# Mutational analysis of a minibinder against an HxlR-type protein

The target is an HTH hxlR-type domain-containing protein from Bacillaceae.

Target sequence: MTGKTTGIDVTLDIVCGKWKGLILWQLLHIDSIRFNELRRSIEGNISSRILTRELKMLIDDGLIERIDYGTVPPKVEYRITPYGKTTSTFLESMNRWGLIHNQISLSDKDITGEIQHKKDNSC

Starting binder sequence: MTIKEAIEELDIAAAYEMDFMKLAEKMGDSELKKIKKILDILDKKIDELEKILKELEKEEEEKENQ

Backbone model:
Amino acid sequence: MTGKTTGIDVTLDIVCGKWKGLILWQLLHIDSIRFNELRRSIEGNISSRILTRELKMLIDDGLIERIDYGTVPPKVEYRITPYGKTTSTFLESMNRWGLIHNQISLSDKDITGEIQHKKDNSC
Amino acid sequence: MTIKEAIEELDIAAAYEMDFMKLAEKMGDSELKKIKKILDILDKKIDELEKILKELEKEEEEKENQ
């Protein structure tokens, strides 16, 4: 109970890991999209098995929805929900921070290269 | 198999896998063993289709470079 009292804890449980934020980022800019097209749009070469599981988790949390066109064989697309769109504010902040951090890291390379080499190696 | 056909089959297999993952959650613990077997079969099929798609795309790139 007490381990889930902070808002940051709740947020990390939902968007933890590399892929959920990137999936939401792509879906914020697209109306709806097929599975393999979404897979190809995500930087980092996400596998199909990982994408399926990440999509289900995001659907379970109400952040994206699955559009089933009702055909056989199935045709489905994925779309961010109105609730999922509320993540845009912090995802844009995360993106901006990451871009600024990358610029500062390049400047620190010129001044304090050891620290920047350790960070580059960890990625 | 063509690239378009491989993409369509991958989209279909991923859709079925999501269906069975949802079913497993709704059923709880009673028939979970059977659904897990179906999910394992679908995982293997998805892996196979992804390999086929990558090989077809690689072959197309090699032709365009010649």

All structures and outcomes here are computational predictions, with no laboratory measurement behind them.

## Acidic binder residues facing target Arg49, Arg53 and Lys56

D47E, in the binder's second helix, leaves the prediction essentially unchanged. Asp47 lies against target Arg49 and forms a salt bridge with it, whereas the longer glutamate finds no lasting partner. Elsewhere, binder Met21 gains contact with target Arg53, and binder Ile46 parts from target Ser48. The salt bridge at position 47 appears dispensable, and the starting design remains the current lead.

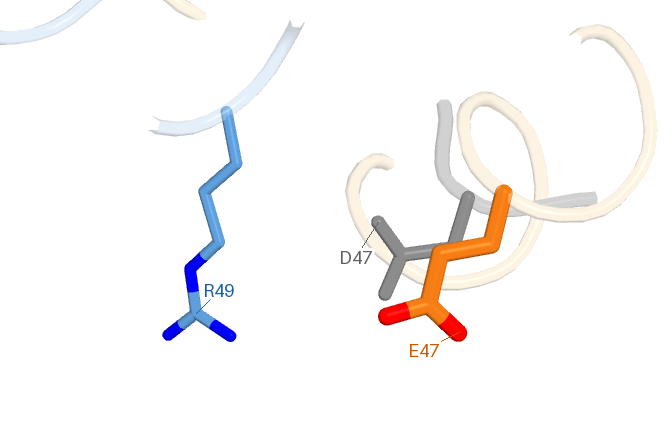
D47E beside target Arg49, with the old side chain in gray, the new one in orange and the target residue in blue. Dashes in these pictures mark polar contacts in a single prediction; the text counts only contacts that most of the models share.

E25V, in the first helix, gives a poorer predicted binder. Glu25 pairs with target Lys56, although it also sits near the like-charged target Asp60. Valine removes the attraction and the repulsion together and only grazes Lys56, which suggests that the salt bridge is worth more than the repulsion costs.

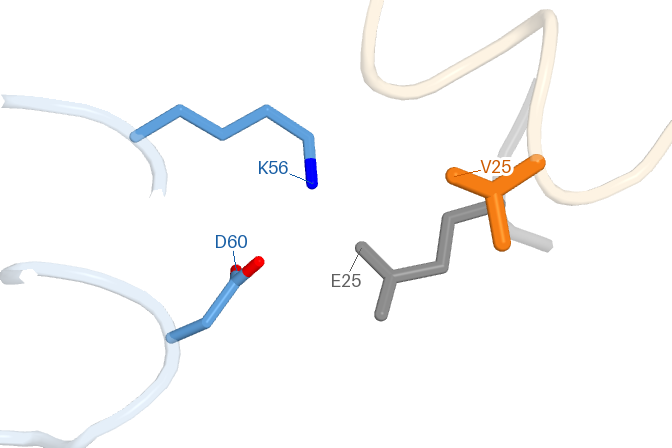
E25V with target Lys56 and Asp60.

With D43E, in the second helix, the modelled interface is about as good as before, and the mutation is not kept. Asp43 rests against target Arg49 and forms salt bridges with it and with target Arg53. Glutamate preserves the Arg49 interactions but lets go of Arg53. Nearby, target Thr52 gains a hydrogen bond from binder Glu17 and loses contact with binder Met21.

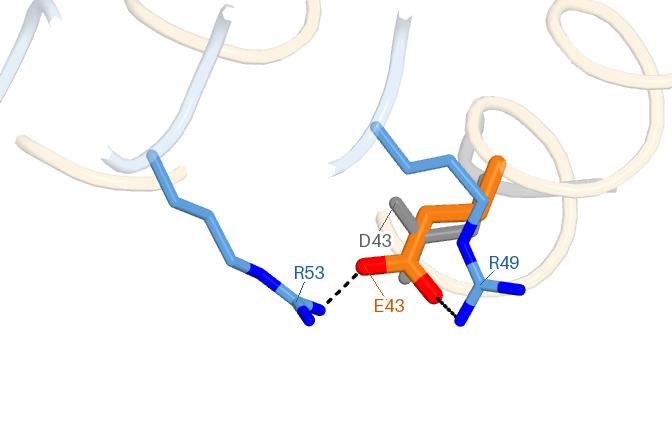
D43E with target Arg49 and Arg53.

## The nonpolar patch and the neighbouring Arg49 site

M18D is predicted to destabilize the complex severely. From the first helix, Met18 reaches into a patch formed by target Thr52, Leu55, Lys56, Ile59, Arg66 and Tyr78. With aspartate, the binder can no longer be placed reliably. A short, charged side chain is probably ill suited to this largely nonpolar contact, where it would shed water without filling the space.

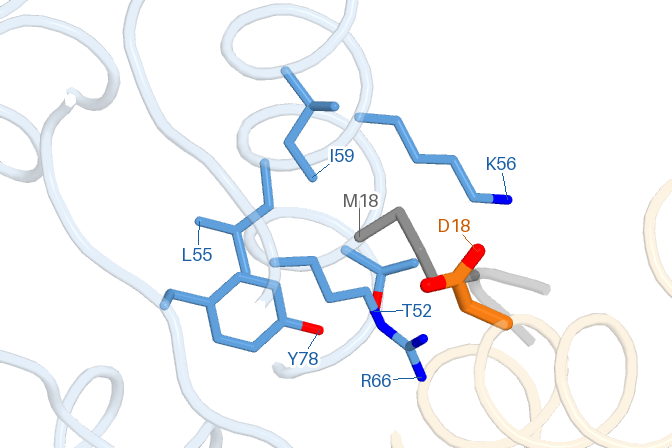
M18D among target Thr52, Leu55, Lys56, Ile59, Arg66 and Tyr78.

The D47N variant comes out level with the current lead and is set aside. Neutral asparagine gives up the aspartate's contact and salt bridge with target Arg49. Binder Asp43 also loses its bridge to target Arg53, and binder Ile46 its contact with target Ser48. As with glutamate, the prediction seems to depend little on a direct interaction from position 47.

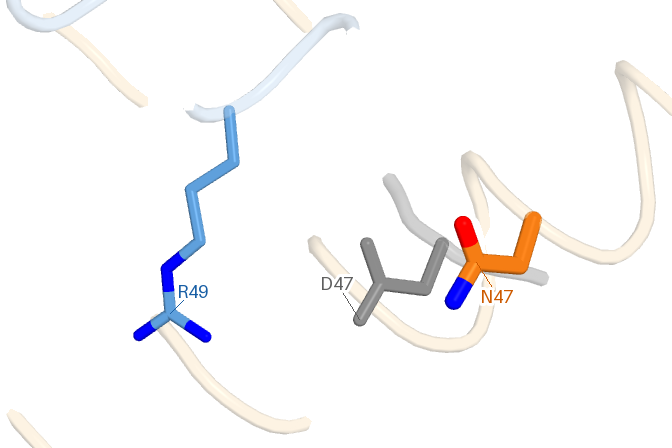
D47N beside target Arg49.

With A15N, in the first helix, the modelled interface deteriorates sharply. Ala15 tucks against target Pro74 and Val76 while its backbone hydrogen-bonds to target Arg66. The asparagine variant has no dependable bound arrangement. So close an approach of the helix plausibly leaves room for a methyl group but not for a larger, polar amide.

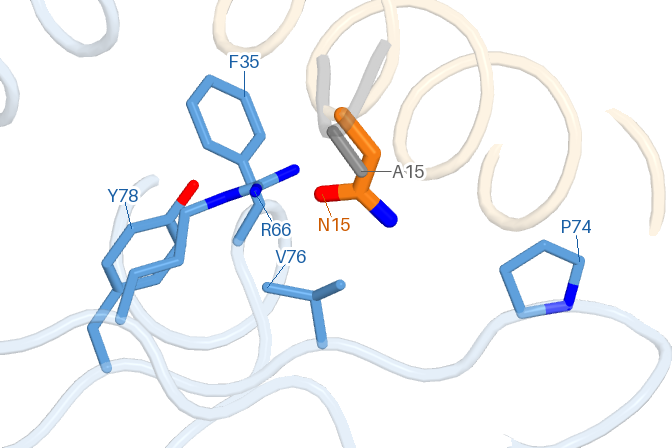
A15N among target Phe35, Arg66, Pro74, Val76 and Tyr78.

M18L yields a better predicted binder and becomes the current lead. Leucine keeps the methionine's contacts with target Leu55, Lys56 and Tyr78 but not those with Thr52, Ile59 and Arg66. Binder Leu10 now meets target Phe35, while binder Glu17 leaves target Thr52. Since position 18 touches less of the target than before, the gain may reflect a better fit of the branched, less flexible side chain.

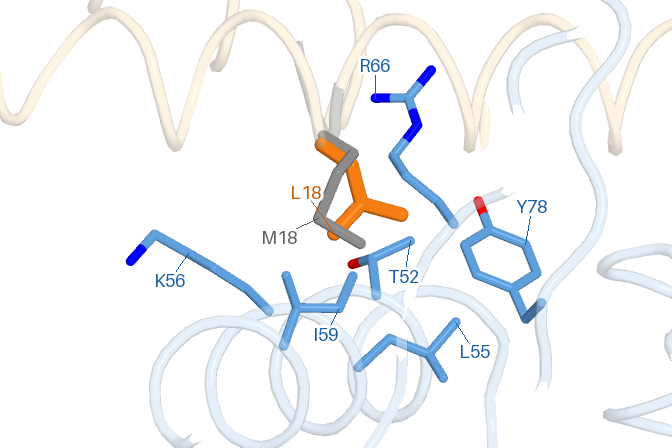
M18L among target Thr52, Leu55, Lys56, Ile59, Arg66 and Tyr78.

L18N comes out far behind the new lead in the prediction. Where leucine nestles against target Leu55, Lys56 and Tyr78, asparagine leaves the binder's placement uncertain. The two side chains branch alike, so the result points to a need for nonpolar character, beyond the mere absence of charge.

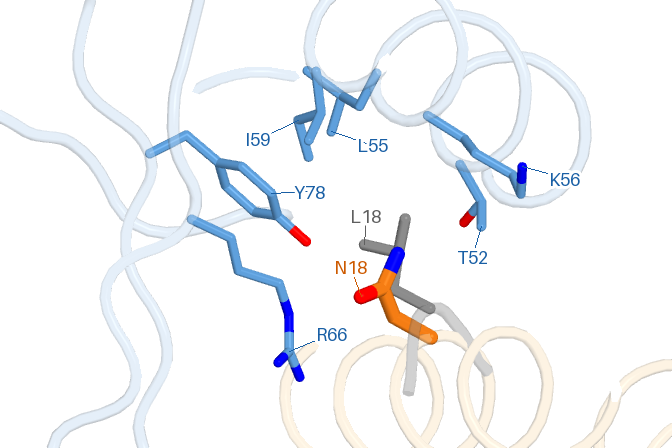
L18N among target Thr52, Leu55, Lys56, Ile59, Arg66 and Tyr78.

D47W makes a much poorer predicted binder. Asp47 pairs with target Arg49 in the current lead, and no reliable complex emerges with tryptophan. Glutamate and asparagine lose that pairing at no evident cost in the starting design, so the bulky aromatic ring is the likelier cause.

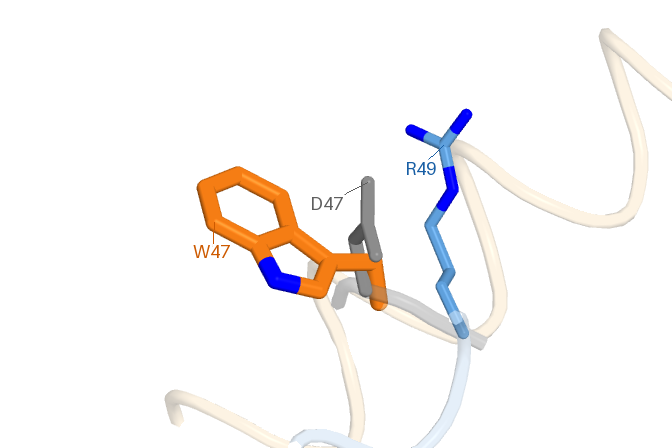
D47W laid onto the earlier design's pose, beside target Arg49.

A14M, in the first helix, is predicted to destabilize the complex greatly. Ala14 sits against target Phe35, and the methionine variant has no well-defined position on the target. Both side chains are nonpolar, which suggests a problem of size: methionine may hold the helix away from a surface that alanine lets it approach.

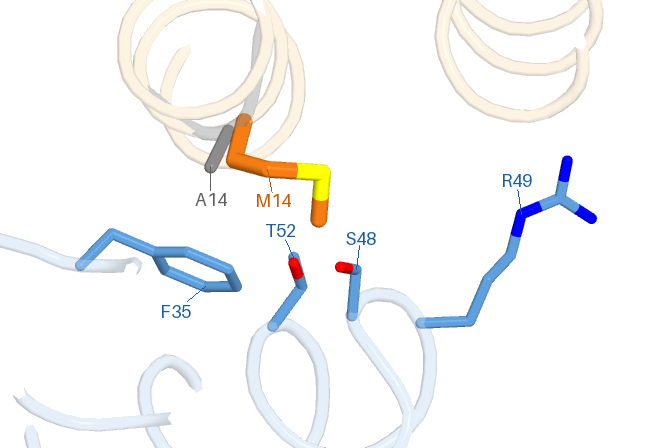
A14M with target Phe35, Ser48, Arg49 and Thr52.

## The target's arginines and the adjoining nonpolar patch

D43E, now made alongside Leu18, comes out behind in the prediction. Glutamate retains a salt bridge to target Arg49 but, unlike aspartate, neither lies against that side chain nor pairs with target Arg53. Binder Glu17 also trades its own bridge to Arg53 for a hydrogen bond to target Thr52. A mutation that is neutral in one design can thus be costly in a close relative.

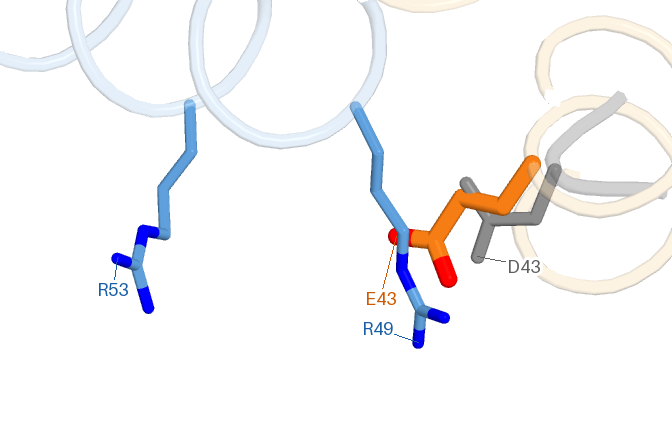
D43E with target Arg49 and Arg53.

K54F, in the second helix, has no appreciable predicted effect and is not adopted. Lys54 places a positive charge near target Arg39, and phenylalanine removes it without making a persistent contact of its own. The repulsion is presumably mild, as it often is between flexible side chains in water.

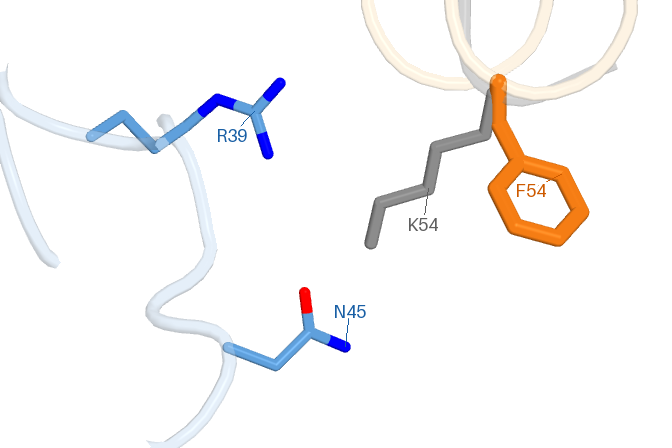
K54F with target Arg39 and Asn45.

The modelled interface deteriorates with the neighbouring mutation, L53F. Leu53 only brushes target Asn36 and Arg39, whereas phenylalanine settles against target Arg40, and binder Asp11 gains a hydrogen bond to the backbone of target Phe35. These added contacts do not explain the decline.

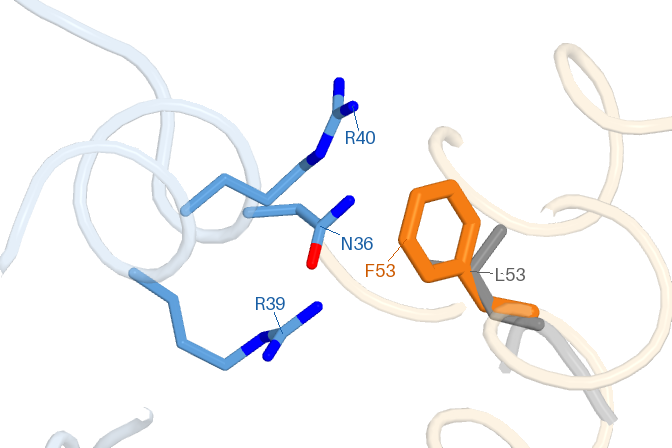
L53F with target Asn36, Arg39 and Arg40.

L18A is a far poorer predicted binder than the current lead. Alanine lacks the branched end with which leucine reaches target Leu55, Lys56 and Tyr78, and no trustworthy bound structure results. Being nonpolar is apparently not enough at this position, where the side chain also seems to need enough volume to fill the site.

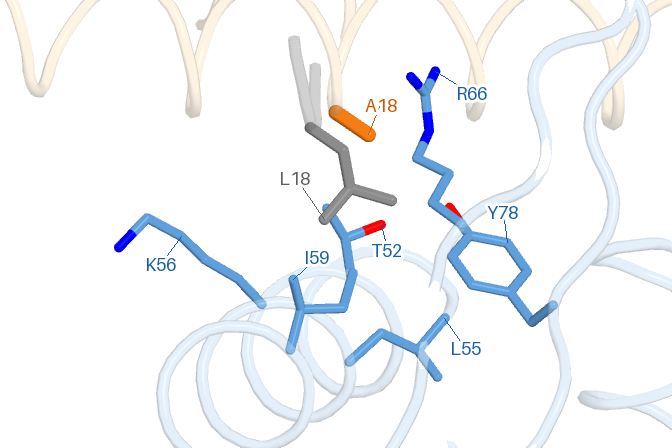
L18A among target Thr52, Leu55, Lys56, Ile59, Arg66 and Tyr78.

D43Q falls far behind in the prediction. Glutamine still lies along target Arg49 and hydrogen-bonds to it, but cannot form the aspartate's salt bridges to Arg49 and Arg53. Binder Glu17 shifts from target Arg53 to Thr52, and binder Leu18 and Ile46 lose touch with target Leu55 and Ser48, respectively. Because the similarly sized glutamate does less harm, negative charge here probably helps to seat both helices.

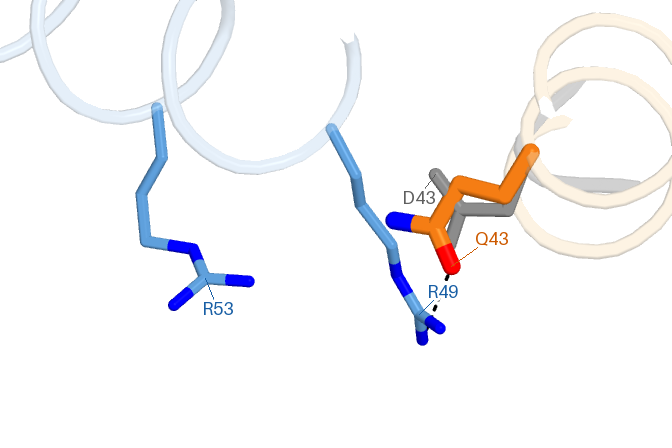
D43Q with target Arg49 and Arg53.

## Salt bridges around the nonpolar patch

D19L, in the first helix, makes little difference to the modelled interface, and the current lead stands. Asp19 forms a salt bridge with target Arg66, which leucine only skims. This ion pair seems to contribute little, or its loss may be offset by leucine's greater tendency to form a helix.

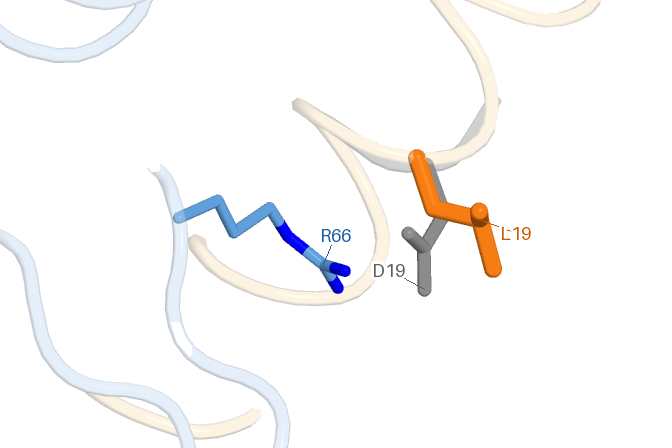
D19L beside target Arg66.

E25D is predicted to stabilize the complex and joins M18L in the current lead. Like glutamate, aspartate bridges to target Lys56 and lies near target Asp60, so the contacts alone do not account for the gain. One possibility, consistent with the valine result, is that the charge is useful and a shorter side chain gives up less freedom on pairing.

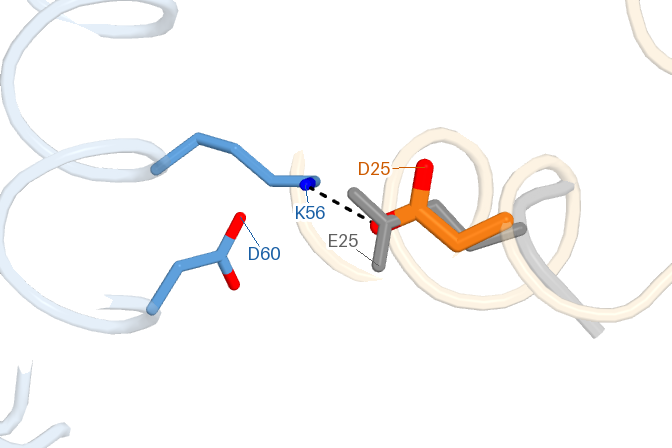
E25D with target Lys56 and Asp60.

When D43E is added to this lead, the modelled interface deteriorates. Glutamate this time keeps the salt bridges to target Arg49 and Arg53, and binder Glu17 gains a hydrogen bond to target Thr52, but the aspartate's snug contact with Arg49 is gone. That contact survives where D43E is neutral and disappears wherever it is harmful, suggesting that fit matters alongside charge.

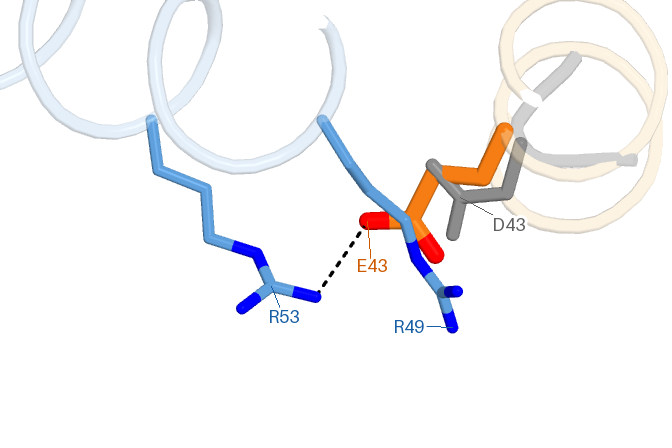
D43E with target Arg49 and Arg53.

## The interface as a whole

The best design is M18L+E25D. It is a far better predicted binder than the starting design, and its interface is modelled with confidence.

Final binder sequence: MTIKEAIEELDIAAAYELDFMKLADKMGDSELKKIKKILDILDKKIDELEKILKELEKEEEEKENQ

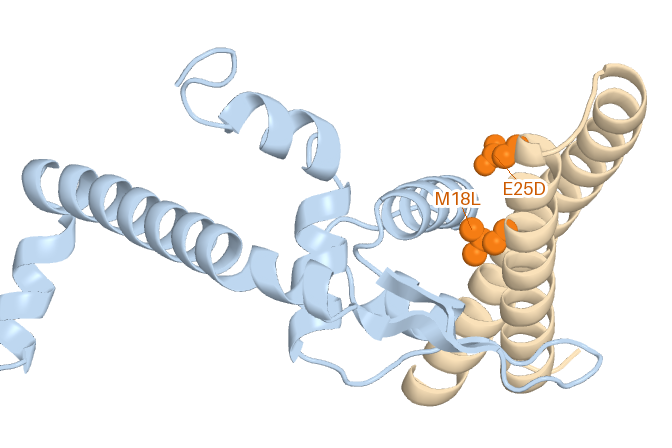
The final complex, with the target in pale blue, the binder in pale orange and the side chains of M18L+E25D as orange spheres.

The predictions favor a binder whose first helix presents a closely fitted nonpolar face. Position 18 does best with leucine against target Leu55, Lys56 and Tyr78; methionine serves less well, and small, polar or acidic replacements are strongly disfavored. Positions 14 and 15 appear to need small side chains, with alanine facing target Phe35 in the first case and Pro74 and Val76 in the second, although only one alternative is sampled at each.

Around this face, the predictions favor short acidic side chains opposite the target's basic residues: binder Asp43 against Arg49 and Arg53, and binder Asp25 against Lys56. The salt bridges from positions 19 and 47 can each be lost at little predicted cost. In the model, binder Glu8 and Asp11 also pair with target Arg34, binder Ile12 and Tyr16 cover target Pro74, and binder Glu50 hydrogen-bonds to target Ser48, but no variant tests their importance.

The changes to avoid, on these predictions, are removing the charge at positions 25 or 43, lengthening either aspartate, and adding bulk at positions 14, 15, 47 or 53. The favored binder has a leucine and two alanines at its nonpolar centre, flanked by aspartates at positions 25 and 43.